Researcher: The target is a bacterial polysaccharide deacetylase family protein: MRAALTFDTEHPDGPCPPGTLDTILSTLAGAGARGTFFLQGRWVGSSPEAAREIVGAGHRIANHSHYHARMDLLTDEGFRHDVAEAEATIQDVTGADPRPWFRCPFGSGMDDPRVLGLLTELGYEHVGWDVDPKDWDVGREGPDVETAAVDGVLGRANDSIVLFHGWPGSTADALPRIVERLAAEQVEFVSVDALPGS

The starting design is an 85-residue minibinder: GIKAVFLEAIEALDKKVRELFKKGVSAEDIQEVKQLILVALINLYHAGDEESVEKILKIVKFFYKLIKEGKQKESMEELKKIFPN

This is the structural model for those sequences.
Amino acid sequence: MRAALTFDTEHPDGPCPPGTLDTILSTLAGAGARGTFFLQGRWVGSSPEAAREIVGAGHRIANHSHYHARMDLLTDEGFRHDVAEAEATIQDVTGADPRPWFRCPFGSGMDDPRVLGLLTELGYEHVGWDVDPKDWDVGREGPDVETAAVDGVLGRANDSIVLFHGWPGSTADALPRIVERLAAEQVEFVSVDALPGS
Amino acid sequence: GIKAVFLEAIEALDKKVRELFKKGVSAEDIQEVKQLILVALINLYHAGDEESVEKILKIVKFFYKLIKEGKQKESMEELKKIFPN
Repeated sequence: MRAALTFDTEHPDGPCPPGTLDTILSTLAGAGARGTFFLQGRWVGSSPEAAREIVGAGHRIANHSHYHARMDLLTDEGFRHDVAEAEATIQDVTGADPRPWFRCPFGSGMDDPRVLGLLTELGYEHVGWDVDPKDWDVGREGPDVETAAVDGVLGRANDSIVLFHGWPGSTADALPRIVERLAAEQVEFVSVDALPGS
Repeated sequence: GIKAVFLEAIEALDKKVRELFKKGVSAEDIQEVKQLILVALINLYHAGDEESVEKILKIVKFFYKLIKEGKQKESMEELKKIFPN
């Protein structure tokens, strides 16, 4: 059984304790776990050292819109510029190529044939998730996120893509136990590239 | 130029979102409003509608001033002037 631990990495939409991303990265390194980080282009531009650290640690990076917009609400022209600007910023700052993986902010447009067609034209495939611990929810503490992630992965018969974010304190608090418990069940941590038809 | 106005509007929107969050406004409500303004800015900027981008920047700055100064009635009257519908 394999799991892709994925992190939508963007300007916070809520409280972000100092050192949250650093704790996430330290946890993955200590476990020898390769993560996948969906990077908002604007965040990369404003946090270039953090973006380089993610790549330097060997994690997979991917595209998460430049402005963190609901993609289905953009015109075709706005869409193409947003995706291309994120791609260019990620490549310029980190040297890494986010293609072919894209995740729509909020999942907005992920089932829209127009959005999927535009992504394909730009060289991208949408990556959804199988397990959503809702770590962005201010009502969820570390133990809530831990339980939702572990039970979600272990309750499946197939490999799992787990949706986290790079900014909630609850994610950083939960991740050590999540990794420990899943590894104890022989779960292998992989990038999304390793999962067929993700 | 207009790109600078667009980027200023994006930054002003970010500041507004942080202020509202610190005041305990629902994260869901903040995100809904933010996305409407953000998407409008992106779409209008790339369509070359410089006048609309400038109007949206004024709205963002005015809304921030409303929260800081408590002038809700005056803000609604000003919004009606910019977007009469």

How does it sit?

Modeller: All structures and outcomes here are computed, not measured. On binder helix 2, Q35 hydrogen-bonds to the backbone of target H68 and R70, and N43 to target L73 and T75. Binder L38, V39 and I42 cover target Y67, A69, L73 and L74. At either end, binder Q31 and K34 meet target D13, and binder H46 meets target E77 and H81. From helix 1, F6 and I10 touch target Y67, while E11 and D14 form salt bridges with target R42.

Researcher: After F6Y and Q31K, how well does it bind?

Modeller: Probably far less well. Binder F6 lay against target Y67, and Q31 hydrogen-bonded to target D13 beside F106. Lysine might seem to suit an aspartate, but no reliable pose emerges, and neither edit can be singled out.

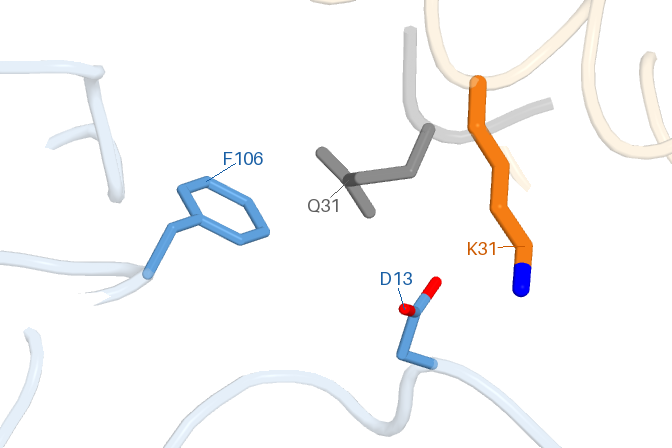
Q31K near target D13 and F106, with the old side chain gray, the new one orange and target residues blue. Throughout, dashed lines are the polar contacts of just the one model drawn; the text counts only contacts that most of the models share.

Researcher: Are F21K and N43D beneficial, detrimental or neutral?

Modeller: Neutral, as predicted, so the parent stays. Binder K21 trades packing on target G14 and P15 for a salt bridge and backbone hydrogen bond with D13. Binder D43, shaped like asparagine, keeps its bonds to target T75 but loses the one to L73. Binder I10 also leaves target Y67. Gains and losses may cancel.

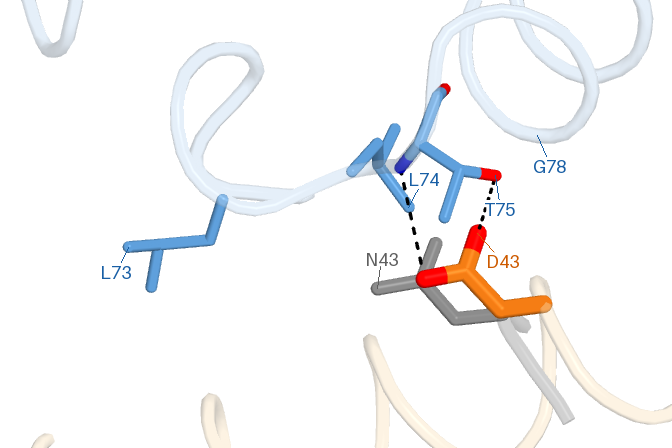
N43D beside target L73, L74 and T75.

Researcher: Do L7M and Q35D give better affinity than the parent has?

Modeller: No, far poorer predicted affinity, with no dependable pose. Binder L7 only grazed target Y67, whereas Q35 bonded to the target's loop backbone. Aspartate is shorter, charged and cannot donate hydrogen bonds, making Q35D the likelier cause.

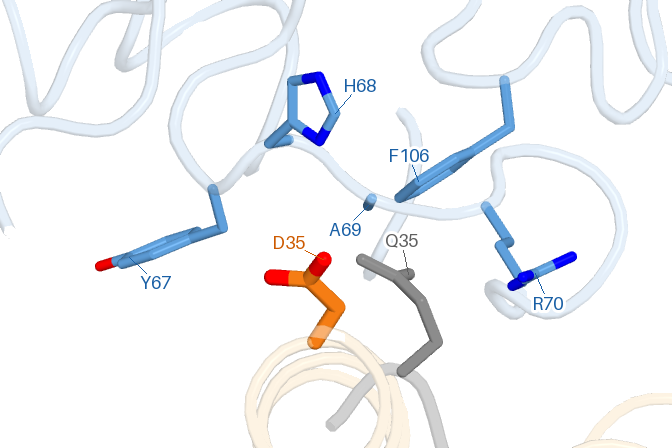
Q35D beside target H68, A69, R70 and F106.

Researcher: Do D29E and H46N reduce binding?

Modeller: No, predicted binding increases, and this design becomes the parent. Binder position 29 makes no lasting contact either way. Binder N46 still rests on target E77 and H81, now also touching G78 and hydrogen-bonding to H81. Binder Y45 settles against that histidine too. The smaller amide may let this end fit more closely.

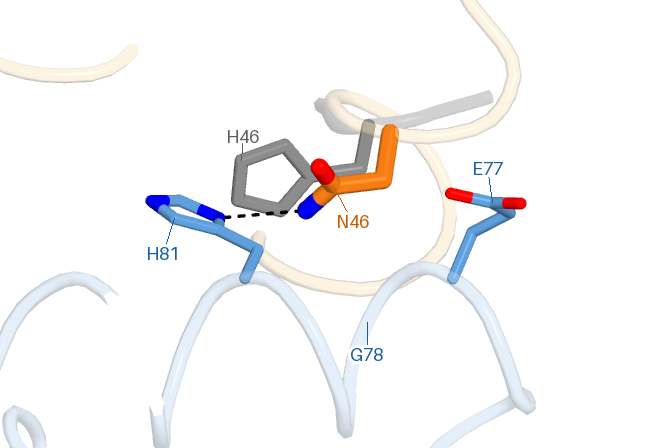
H46N beside target E77, G78 and H81.

Researcher: How do Q35W and N43H alter recognition of the target?

Modeller: Predicted recognition worsens greatly, leaving the pose uncertain. Both binder amides hydrogen-bonded to target backbone, Q35 at H68 and R70, N43 at L73 and T75. Bulky rings probably cannot reproduce that geometry.

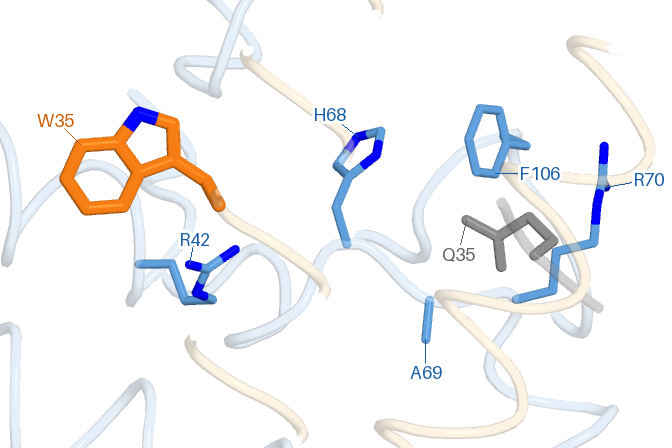
Q35W laid onto the earlier design's pose, near target H68, A69 and R70.

Researcher: Would Q35T and I42T compromise the binder's hold?

Modeller: Yes, likely severely, and no convincing pose remains. Threonine is probably too short to reach the backbone that binder Q35 bonded. It also offers less hydrophobic surface where binder I42 nestled against target Y67, L74 and G78. Either could matter.

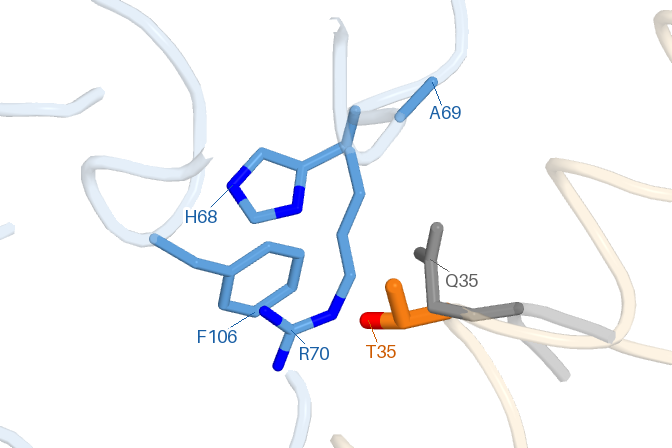
Q35T beside target H68, A69 and R70.

Researcher: How well does it bind after I10V and N46H?

Modeller: Probably less well than the parent. Binder V10 still touches target Y67 and adds R42. Restoring binder H46 removes the hydrogen bond to target H81, and binder Y45 comes off that ring. This reverses the earlier gain in contacts, though valine may contribute.

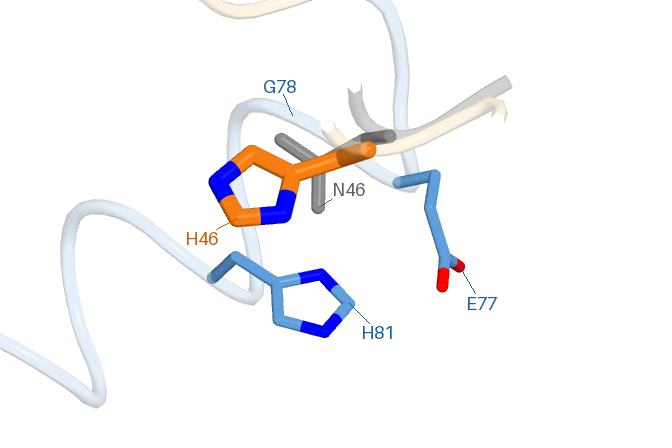
N46H beside target E77, G78 and H81.

Researcher: Which label fits K3D with N43Q: beneficial, detrimental or neutral?

Modeller: Strongly detrimental in the prediction, with no trustworthy pose. Binder K3 had no stable contact, while N43 bonded to target L73 and T75. Glutamine keeps the amide, but its extra carbon may push it out of register.

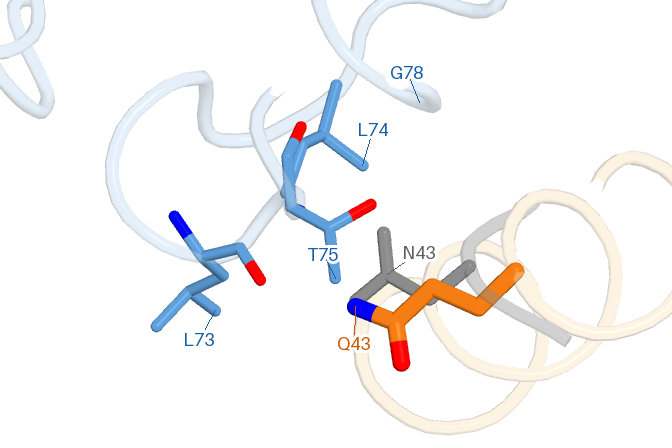
N43Q beside target L73, L74 and T75.

Researcher: Do K3R and F62K improve on the parent's affinity?

Modeller: No, predicted affinity is about equal, so neither is kept. Binder R3 gains a salt bridge to target E85, and position 62 on helix 3 stays out of the interface. An exposed ion pair may add little because water competes for both charges.

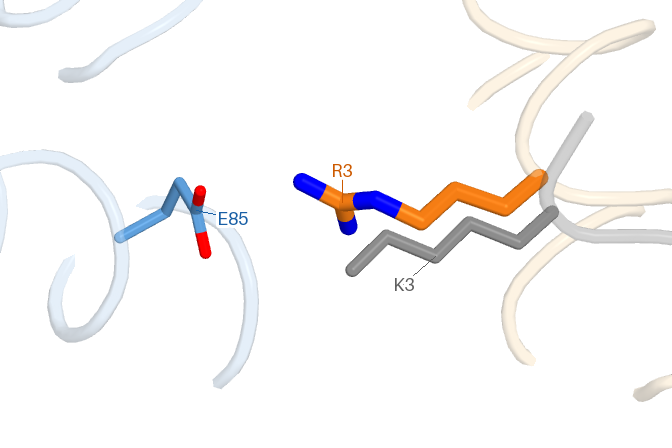
K3R with target E85.

Researcher: Is binding reduced by Q31E and L38I?

Modeller: No, modelled binding holds, and the parent stays. Binder E31 keeps target F106 but swaps its hydrogen bond to D13 for an encounter between like charges. Binder I38 keeps target Y67 and loses A69. The contacts look poorer, so they don't explain the tolerance.

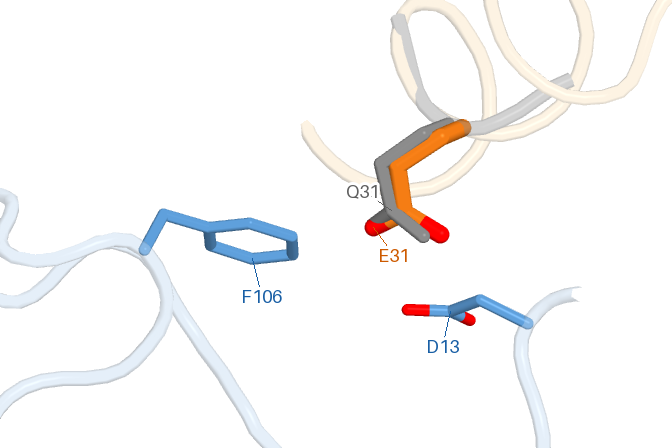
Q31E near target D13 and F106.

Researcher: What do Y45F and N46H do to recognition?

Modeller: It is predicted to worsen. Binder F45 lacks tyrosine's contact with target H81, and binder H46 loses target E77. This histidine does hydrogen-bond to H81, so that bond alone cannot explain asparagine's apparent advantage. Both designs restoring histidine lose the packing from binder position 45, which may matter more.

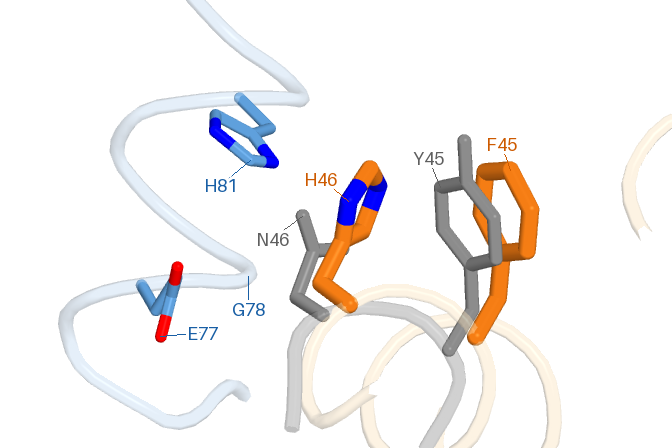
N46H and Y45F near target E77, G78 and H81.

Researcher: Are Q31E and N46L likely to compromise the hold?

Modeller: Yes, probably badly. The pose changes: binder E31 leaves target D13 and F106, while binder L46 loses the hydrogen bond to target H81, reaches Y67 and bonds through its backbone to T75. Since Q31E was tolerated alongside L38I, replacing the polar amide with leucine is the stronger suspect.

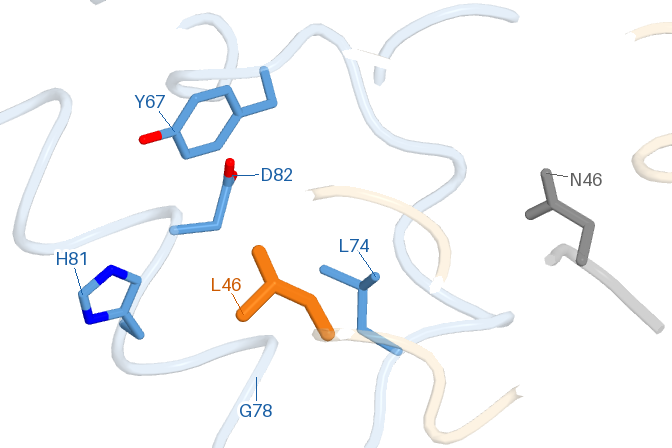
N46L with the old binder laid onto the new pose, near target Y67, G78 and H81.

Researcher: With I10Y and F21Y, how well does it bind?

Modeller: Probably less well. Binder Y10 touches target R42 as well as Y67, and binder Y21 picks up target D13, but binder D14 loses its salt bridge to target R42. The larger ring at position 10 may disturb that arginine.

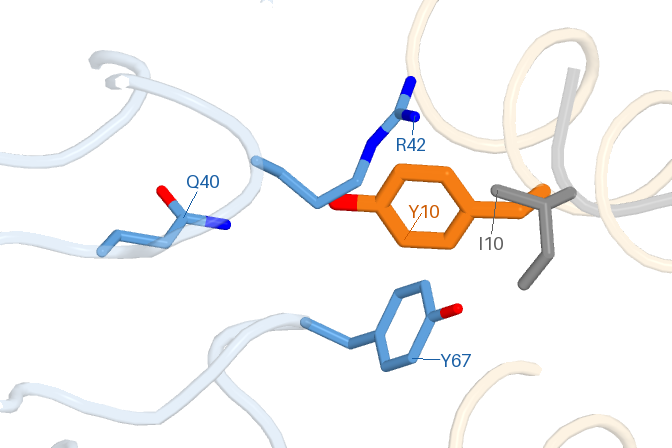
I10Y near target Q40, R42 and Y67.

Researcher: Would you call K16L with L44G beneficial, detrimental or neutral?

Modeller: Beneficial, by prediction, and both edits pass into the new parent. Neither binder position steadily touches the target before or after, so contacts don't explain it. The helices might settle differently against each other, although glycine usually destabilises a helix.

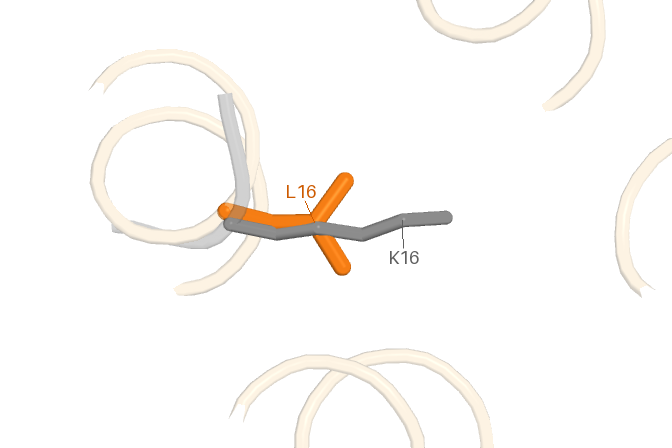
K16L, with no target residue close enough to draw.

Researcher: Do K3R and N43Q give better affinity than this parent has?

Modeller: No, expected affinity is far poorer. Binder R3 again pairs with target E85, but binder Q43 lets go of target L73, L74 and T75. Binder F6, Q35 and V39 also lose target H81, F106 and L74, respectively. K3R was tolerated earlier, and both N43Q designs fare badly, which points to glutamine's length.

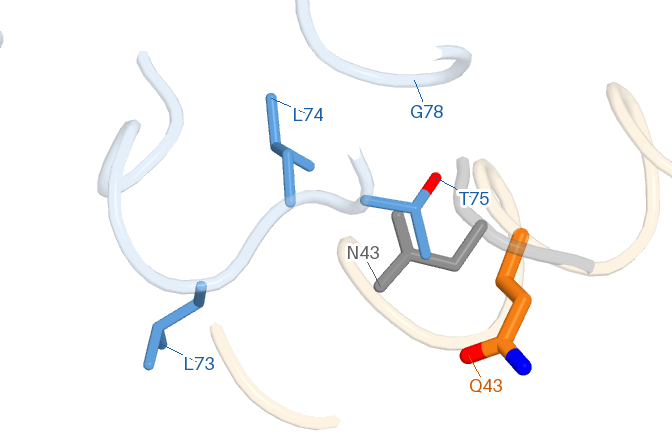
N43Q near target L73, L74, T75 and G78.

Researcher: Do I59L and P84A reduce binding?

Modeller: No, predicted binding holds, and the parent is unchanged. Binder position 59 on helix 3 and position 84 in a loop stay clear of the target. Binder E11 loses its salt bridge to target R42, suggesting that this pairing is dispensable.

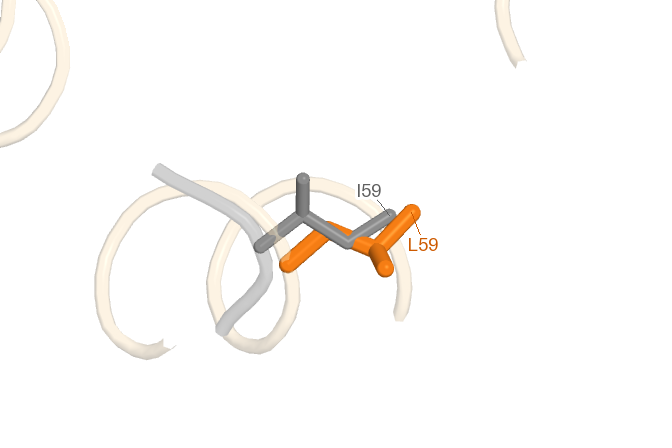
I59L, with no target residue near enough to show.

Researcher: How does recognition change with V39Y and Y45N?

Modeller: It worsens sharply in the prediction. Binder Y39 still covers target L73 and L74, but binder N43 loses its bond to the former and its packing on the latter, perhaps crowded by the ring. Binder N45 and F6 both lose target H81, so either edit could be responsible.

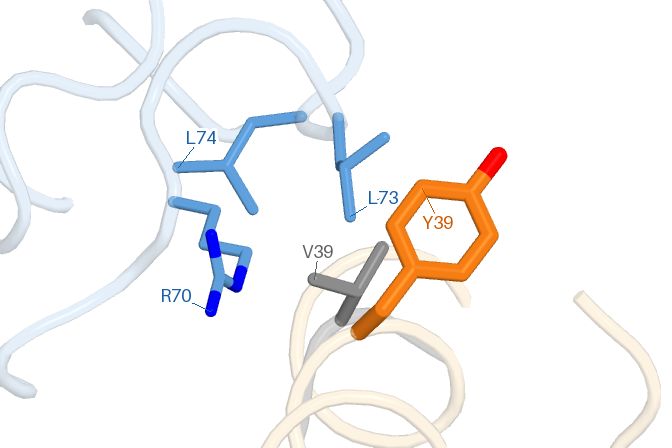
V39Y near target R70, L73 and L74.

Researcher: Would K15P and F21Y compromise the hold?

Modeller: Unlikely; it probably stays the same, and neither edit is kept. Binder F21 only brushed target D13 and G14, and Y21 has no lasting contact. Binder position 15 stays off the target. Proline usually disrupts helices, though no penalty shows here.

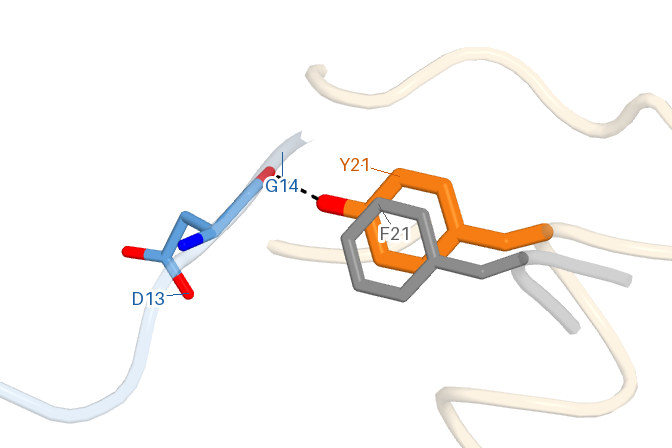
F21Y near target D13 and G14.

Researcher: Which design is best overall?

Modeller: The one carrying K16L, D29E, L44G and H46N, predicted to bind far better than the start, with a confidently modelled interface: GIKAVFLEAIEALDKLVRELFKKGVSAEEIQEVKQLILVALINGYNAGDEESVEKILKIVKFFYKLIKEGKQKESMEELKKIFPN

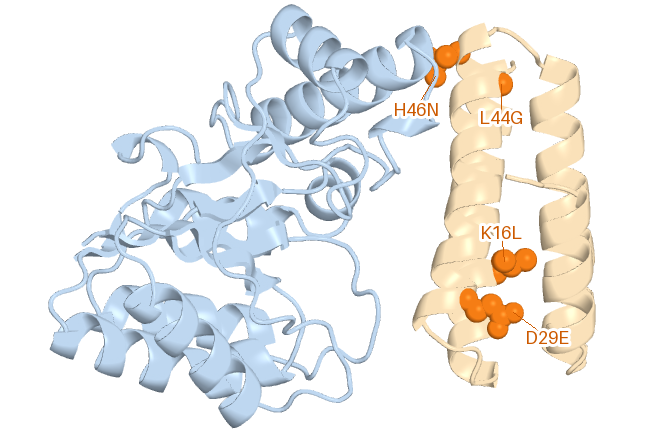
The final complex, with the target pale blue, the binder pale orange and side chains that differ from the start as orange spheres.

Researcher: What does this target want from a binder?

Modeller: The predictions favor a helix whose polar side chains are the right length to reach the target's loop backbone: glutamine at binder position 35 and asparagine at 43, where aspartate appears tolerable. Between them, aliphatic L38, V39 and I42 cover the patch around target Y67 and L74. Binder Y45 and N46 supply a ring and a small amide for target H81. On helix 1, F6 and I10 add packing and acidic D14 pairs with target R42, while binder Q31 on helix 2 meets target D13 and F106.

They disfavor replacing binder Q35, enlarging N43, or putting histidine or leucine at 46. Designs with tyrosine at 6, 10 or 39, lysine at 31, threonine at 42 or a replaced Y45 also do worse, and extra peripheral salt bridges bring no evident gain. Because the edits come in pairs, these preferences at single positions remain inferences.